Substitutions in a minibinder against a bacterial ATP-binding cassette domain-containing protein

The starting design was a 71-residue minibinder that set its second and third helices against the target, a bacterial ATP-binding cassette domain-containing protein. Nothing was measured experimentally: all structures and binding effects were predicted by computation.

Target: MSWSVEFRNVACAGLPEKVSLQIQGGRSALVVTPRGDEGHMLVRLITGLSHPVHGSVHVDGQDLAGLSSAQIYRMRQRIGIVPQKGGLVSNLKLWENMTLPLLYTRGNVPPEAEETALRYLEMFGYRGNIMALPAHLTPHEKRMAAFIRAALCSPQVMVYANCFDDLTGAVRAQWGAITTEFHRSSPGMTSICLAASPDVARDVPVDDIISLQ

Starting design: MDLEEILELAKSDDDDVLEDLMEGVGEVFGPYIFLFMDAADDDDDDDEEDFELIEEVLVAFVERVKRARRR

Backbone model:
Amino acid sequence: MSWSVEFRNVACAGLPEKVSLQIQGGRSALVVTPRGDEGHMLVRLITGLSHPVHGSVHVDGQDLAGLSSAQIYRMRQRIGIVPQKGGLVSNLKLWENMTLPLLYTRGNVPPEAEETALRYLEMFGYRGNIMALPAHLTPHEKRMAAFIRAALCSPQVMVYANCFDDLTGAVRAQWGAITTEFHRSSPGMTSICLAASPDVARDVPVDDIISLQ
Amino acid sequence: MDLEEILELAKSDDDDVLEDLMEGVGEVFGPYIFLFMDAADDDDDDDEEDFELIEEVLVAFVERVKRARRR
């Protein structure tokens, strides 16, 4: 089952006047967010951490304003977000950071999740120690870890929050290839790329490009 | 359950706490650990003690799960 994401005449601080957009379930879309606060607010609205002043946000056809706390919690478990800055726990090792959500949702890290994590580490070309602390990781390696952490949770919606904007052509193309493969290998998953410029689509292929209105 | 209650559960060696501990961590953080860390780091008025407590809780949780696995 695929989750759509729809904004209906949404007014909120940090957004231009009245945003309407729709991302069809199972598709990939690049949403152009020229100002950084636009991307941040879209993430908060999609997750229900902020509410629109006017209009409504719908995920999987459901108005978020109509969901109970338990329903919102369950929805959030199926939305993965890759932030621009890695957001790692400073005193946990790389491996521990990537697998942490599985520890508290499942009590263990299943063998298939370990295999998936190792495969993405190889695809990114990571040759370092998986027991390294975040202080020894580059900003790019921290973002890689955040991607893997989100991917291991098998999301229905994956949001890439302006995480391509600061990348150069070759590195951006690498991320484009990896995120495209993740989308392809995750049937029914909806991918949302928030990016400051539509030019990101040259390296990060998507089905649709959407401007905020 | 608040962060200090979760931390106390993580320090307990009682076999019965592990399931409650996992539920508490999952309910507070869900898959969005970075949102809690980002909010504490990025914003204006949240104090640094909340950020430090979040880190302490998550480290204690991981260590507790490791102890349980060593049996």
């Amino acid at each position: 089952m695929s989750w759509s994401v729809e904004f209906r005449n949404v007014a909120c601080a940090g957004l231009p006047e009245k945003v309407s957009l729709q991302i069809q379930g199972g598709r990939s879309a690049l949403v152009v967010t020229p100002r950084g606060d636009e991307g941040h607010m879209l993430v908060r609205l999609i997750t229900g951490l902020s509410h629109p002043v006017h209009g409504s946000v719908h995920v999987d056809g459901q108005d978020l304003a109509g969901l109970s706390s338990a329903q919102i919690y369950r929805m959030r478990q199926r939305i993965g977000i890759v932030p621009q800055k890695g957001g790692l726990v400073s005193n946990l090792k790389l491996w521990e950071n990537m697998t942490l959500p599985l520890l508290y949702t499942r009590g263990n890290v299943p063998p298939e999740a370990e295999e998936t994590a190792l495969r993405y580490l190889e695809m990114f070309g990571y040759r370092g120690n998986i027991m390294a602390l975040p202080a020894h990781l580059t900003p790019h390696e921290k973002r890689m870890a955040a991607f893997i952490r989100a991917a291991l949770c098998s999301p229905q919606v994956m949001v890439y929050a302006n995480c391509f904007d600061d990348l150069t052509g070759a590195v951006r193309a690498q991320w484009g290839a990896i995120t495209t493969e993740f989308h392809r290998s995750s049937p029914g998953m909806t991918s949302i790329c928030l990016a400051a410029s539509p030019d990101v689509a040259r390296d990060v292929p998507v089905d649709d490009i959407i401007s905020l209105q | 359950m608040d962060l200090e209650e979760i931390l106390e559960l993580a320090k307990s060696d009682d076999d019965d706490v592990l399931e409650d501990l996992m539920e508490g961590v999952g309910e507070v953080f869900g898959p969005y650990i970075f949102l809690f860390m980002d909010a504490a780091d990025d914003d204006d008025d949240d104090d640094e003690e909340d950020f430090e407590l979040i880190e302490e809780v998550l480290v204690a949780f991981v260590e507790r799960v490791k102890r349980a696995r060593r049996r």

Binder helix 2 placed M22, V25 and I33 around target Y104 and continued past target R76, I81 and L49. Helix 3 covered the target's hydrophobic L92, L100 and L103, flanked by polar contacts from binder E55 to target S90 and binder K66 to target E96. Each design was made from the best so far, called the parent, and compared with it. All substitutions were in the binder.

Design 1. M22F/Y32W/I33A/F61Y changed three residues touching target Y104, plus Y32, which had no stable contact. It scored far below the parent. The binder shifted: W32 reached target I79 and I81, but A33 lost target Y104 and Y61 lost target L100. The new aromatic contacts may not have compensated for the lost packing.

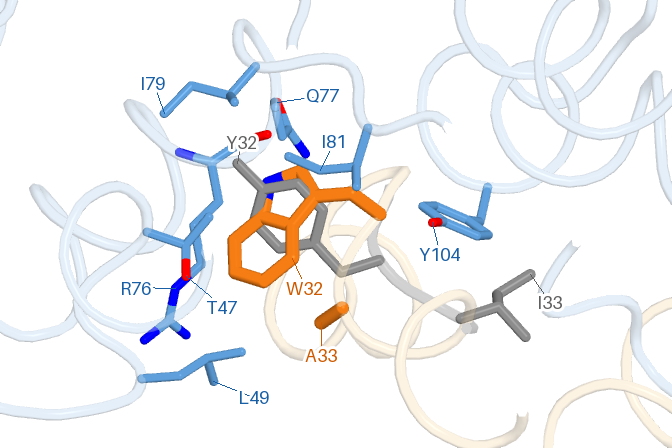
Y32W/I33A near target I79, I81 and Y104, with old side chains gray, new ones orange and target residues blue. Throughout, dashed lines are the polar contacts of just the one model drawn; a bond that most other predictions lack is treated as absent in the text.

Design 2. M22L/V62L altered the methionine against target Y104 and G107 and the valine against target L92 and E96. The pair was predicted to impair binding severely. The binder could not be placed reliably, so no contacts explained the loss, though keeping both residues hydrophobic was evidently not enough.

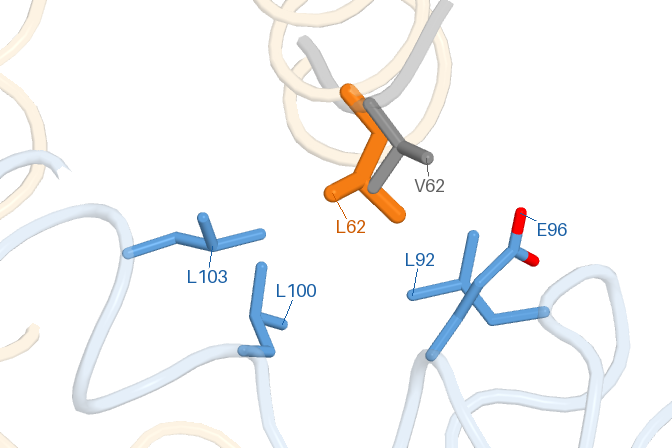
V62L beside target L92, E96, L100 and L103.

Design 3. D38N/L58T replaced an aspartate that grazed target H40 and a leucine resting on target L100. The result scored well below the parent. T58 still met L100, but the binder moved, separating its F61 from target L100 and loosening its E55 from target S90. Smaller, polar threonine may have supported this hydrophobic patch poorly.

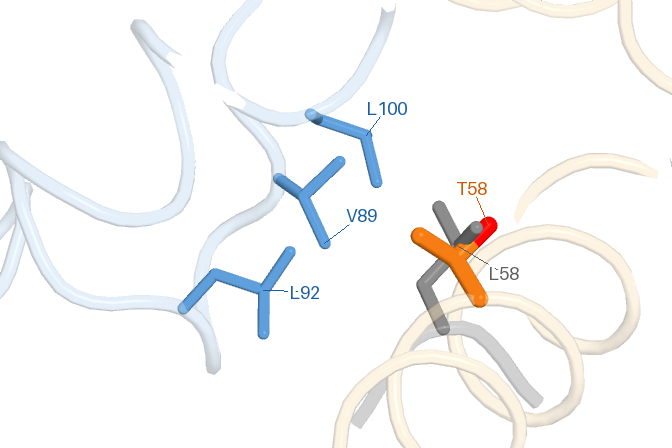
L58T with target V89, L92 and L100.

Design 4. In L35D/L58K/F61L/R69Y, the old residues had touched target L49, L100, Y104 and G107, respectively, among others. Binding was predicted to be greatly impaired. No dependable pose emerged; placing charges against two target leucines was a plausible cause.

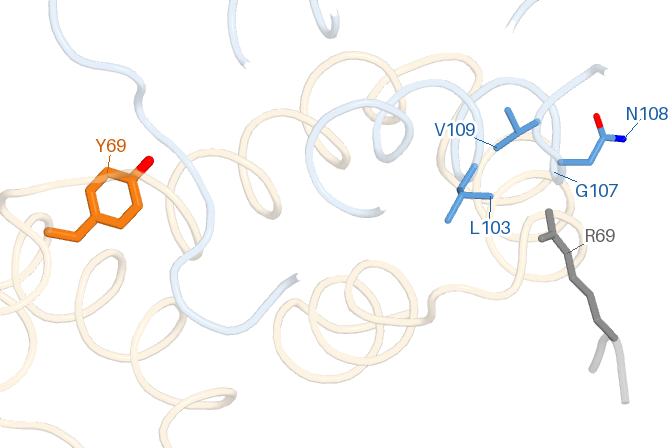
R69Y, overlaid on the parent's pose, near target G107 and N108.

Design 5. M22L/G26F changed the methionine on target Y104 and G107 and a glycine whose backbone hydrogen-bonded to target Y73. It scored below the parent. F26 lay against target Y73, Q77 and T105 without that hydrogen bond, and L22 retained only target G107. Those losses may have outweighed the added ring.

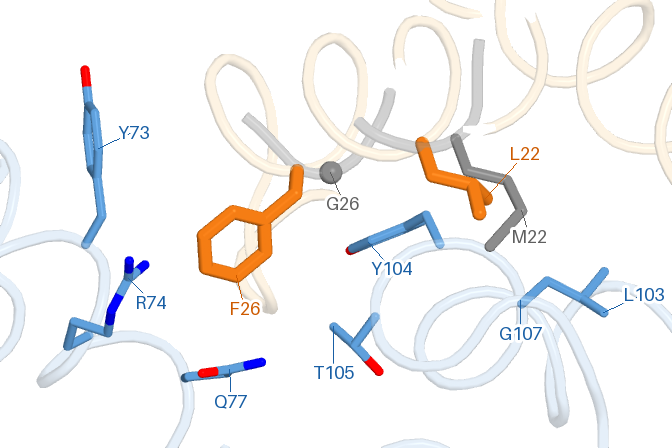
M22L/G26F among target Y73, Q77, Y104 and G107.

Design 6. D38N/F61L altered the aspartate near target H40 and the ring spanning target L100, L103 and Y104. This design scored far below the parent and had no reliable placement. Leucine may have been too small to bridge the patch, although D38N, also present in design 3, could have contributed.

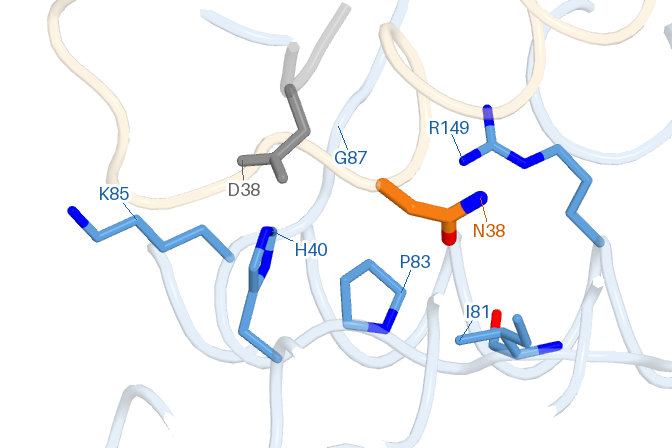
D38N, overlaid on the parent's pose, near target H40, P83 and K85.

Design 7. M22I/E55K/L58I/V62I exchanged hydrophobic residues on target Y104, L100 and L92 and reversed the charge of the glutamate bonded to target S90. The set was predicted to impair binding strongly, and the pose was uncertain. Lysine cannot accept hydrogen bonds as glutamate does, and the isoleucines may also have fitted badly.

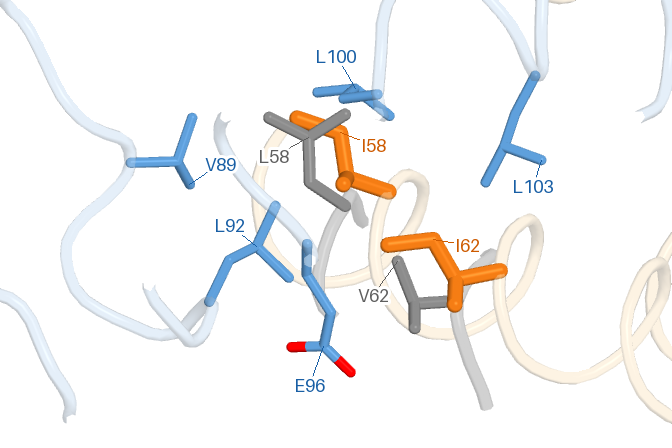
L58I/V62I facing target V89, L92, E96 and L100.

Design 8. E27P/K66R replaced a glutamate brushing target Y73 and a lysine paired with target E96 but close to target K93. The design scored below the parent. R66 kept the salt bridge and P27 still brushed Y73, so the contacts explained little. Proline, lacking a backbone amide hydrogen, may have destabilized helix 2.

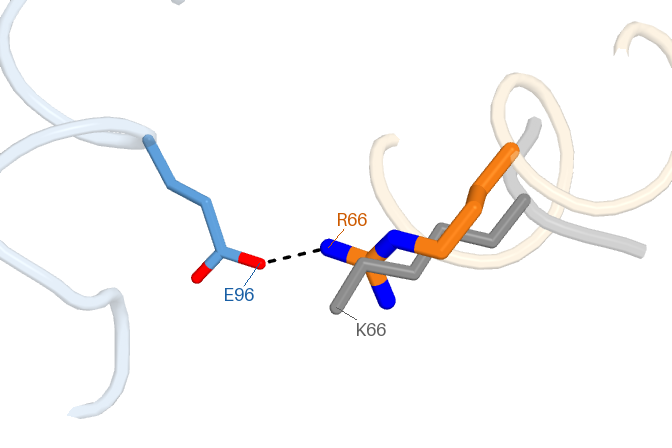
K66R next to target E96.

Design 9. F29L/Y32M/L35Q/D42G involved F29, which grazed target Y104, L35, which touched target L49, and two residues without lasting contacts. It scored about level with the parent and was not kept. The pose shifted, but Q35 still met L49, suggesting that this contact did not require leucine.

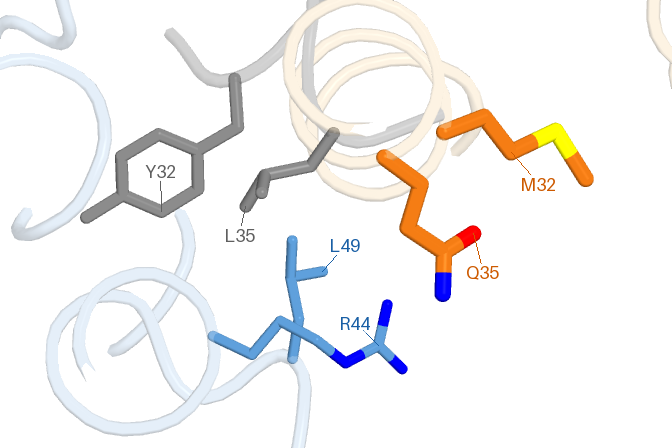
Y32M/L35Q near target R44 and L49, with the parent overlaid on the new pose.

Design 10. F36Y/V65M changed a phenylalanine with no persistent contact and a valine just reaching target L103. The pair was predicted to improve binding, and this design became the parent. M65 touched target G107, while Y36 remained unengaged. Binder E55 gained a hydrogen bond to the backbone of target N91, and binder G26 lost its bond to target Y73. Methionine's reach may have helped, but it was not tested alone.

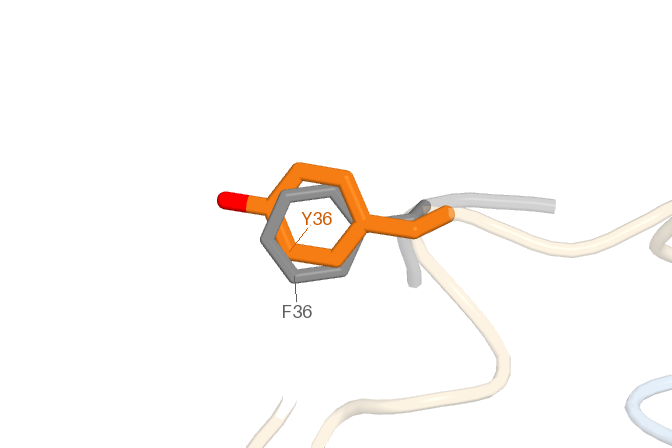
F36Y, with no target residue near enough to draw.

Design 11. F29Y/Y32F/E55R/V62A altered F29 near target Y104, Y32 (now against target T47, R76 and I81), E55 on the backbone of target S90 and N91, and V62 on target L92 and E96. It scored far below the new parent. No trustworthy pose was found; losing the glutamate's hydrogen bonds and the valine's bulk were likely costs.

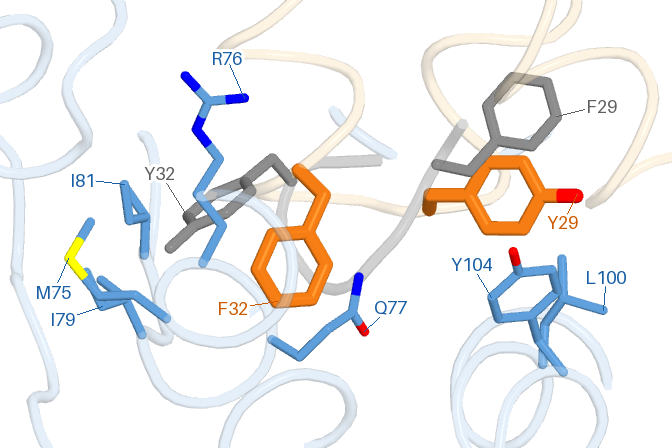
F29Y/Y32F near target R76, I81 and Y104.

Design 12. Y32W/A39V/L58K/K66M changed the tyrosine at target R76, an unengaged alanine, the leucine on target V89 and L100, and the lysine paired with target E96. A large impairment of binding was predicted, with the placement unresolved. As in design 4, K58 may have brought charge to a hydrophobic surface, and M66 could not form a salt bridge.

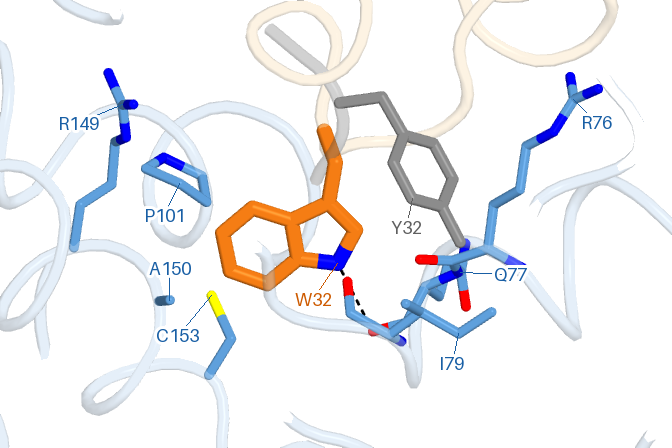
Y32W among target R76, I79, P101 and R149.

Design 13. E27Y/E55K replaced one glutamate touching target Y73 and another bonded to the backbone of target S90 and N91. The design scored far below the parent, without a settled pose. Every positive residue tried at position 55 had accompanied such a loss, suggesting that the carboxylate mattered, though it was never changed alone.

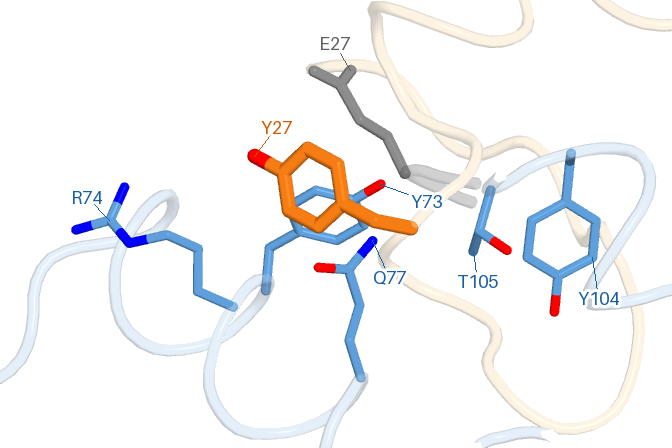
E27Y, overlaid on the parent's pose, near target Y73 and Q77.

Design 14. M22S/V25G shortened two side chains lying against target Y104, with M22 also touching target R106 and G107. These substitutions were predicted to impair binding sharply. The binder's position was left uncertain. The pair probably stripped hydrophobic cover from Y104, and glycine may have loosened the helix.

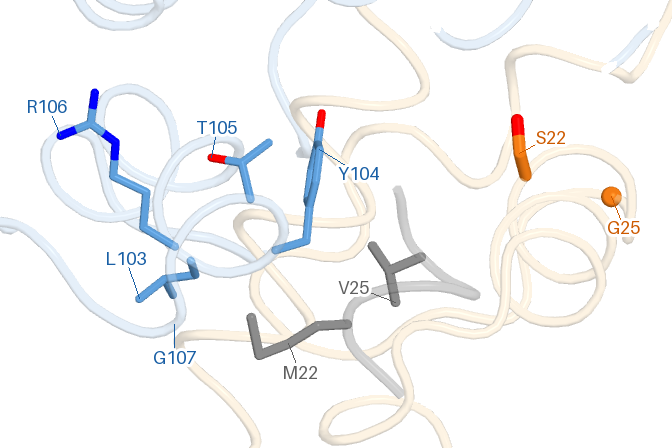
M22S/V25G, overlaid on the parent's pose, beside target Y104, R106 and G107.

Design 15. G30Q/D41E/E63R/K66Q changed a glycine whose backbone bonded to target Y104, an unengaged aspartate, a glutamate close to target E96, and the lysine near target E96 and K93. It scored above the parent and replaced it. Q30 hydrogen-bonded to the backbone of target R76, and E41 to target H40. R63 formed a salt bridge with target E96, to which Q66 hydrogen-bonded. The added bonds and the removal of two like-charge pairings probably helped, though no substitution could be credited individually.

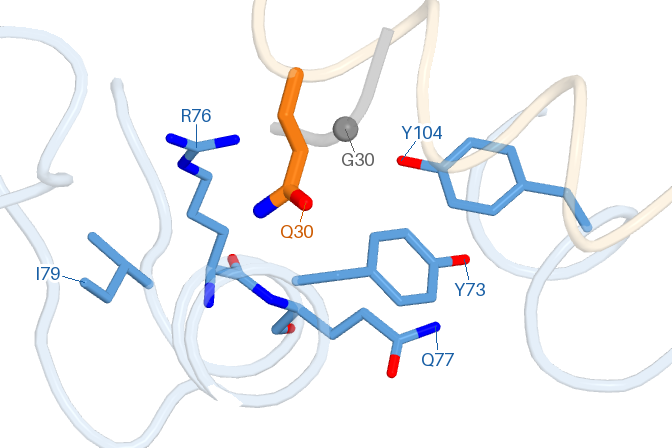
G30Q near target R76, Q77 and Y104, with the previous parent overlaid on the new pose.

Design 16. E23K/G26F/F34W/L58R altered two residues skimming target Y73, the phenylalanine now on target V43, R44 and L49, and the leucine on target V89. It scored far below the parent, and no credible pose remained. Charge at position 58 was again a possible cause, as was crowding by the larger rings.

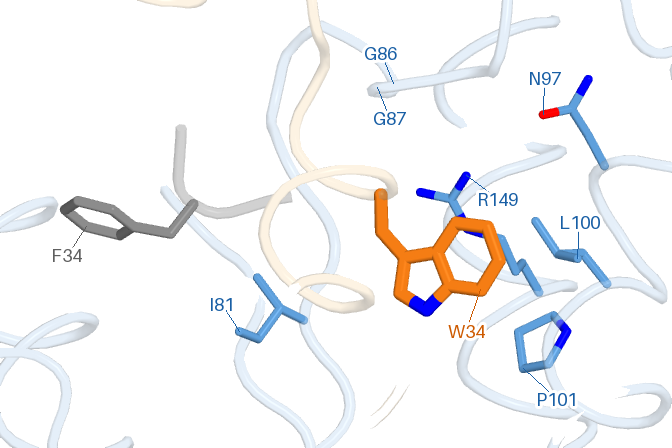
F34W, overlaid on the parent's pose, near target I81, P101 and R149.

Design 15 was the best overall, carrying G30Q/F36Y/D41E/E63R/V65M/K66Q. It scored far above the starting design, and its interface was predicted with confidence.

Final design: MDLEEILELAKSDDDDVLEDLMEGVGEVFQPYIFLYMDAAEDDDDDDEEDFELIEEVLVAFVRRMQRARRR

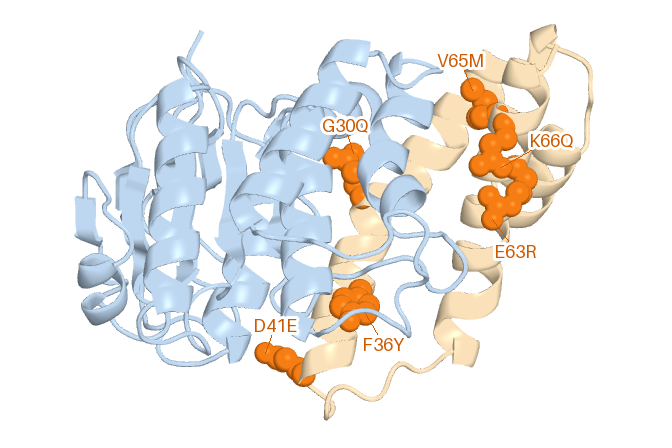
The final complex, with the target pale blue, the binder pale orange and side chains differing from the start as orange spheres.

The predictions favored a hydrophobic center: binder M22, V25, F29 and F61 around target Y104, binder L58, V59 and V62 across target V89 and L92, and binder F34 against target V43 and L49. Around it, they favored polar side chains with matching partners: binder Q30 at target R76, E41 at target H40, R63 and neutral Q66 at target E96, and a retained E55 beside target V89. A long methionine at binder position 65 extended the interface to target G107.

The predictions disfavored designs with positive charge at binder position 55, polar or charged residues at 58, small residues at 22 and 25, phenylalanine at 26 or proline at 27. Even conservative replacements at 22, 58, 61 and 62 appeared only in lower-scoring designs. Because substitutions always came in groups, each of these preferences remained an inference.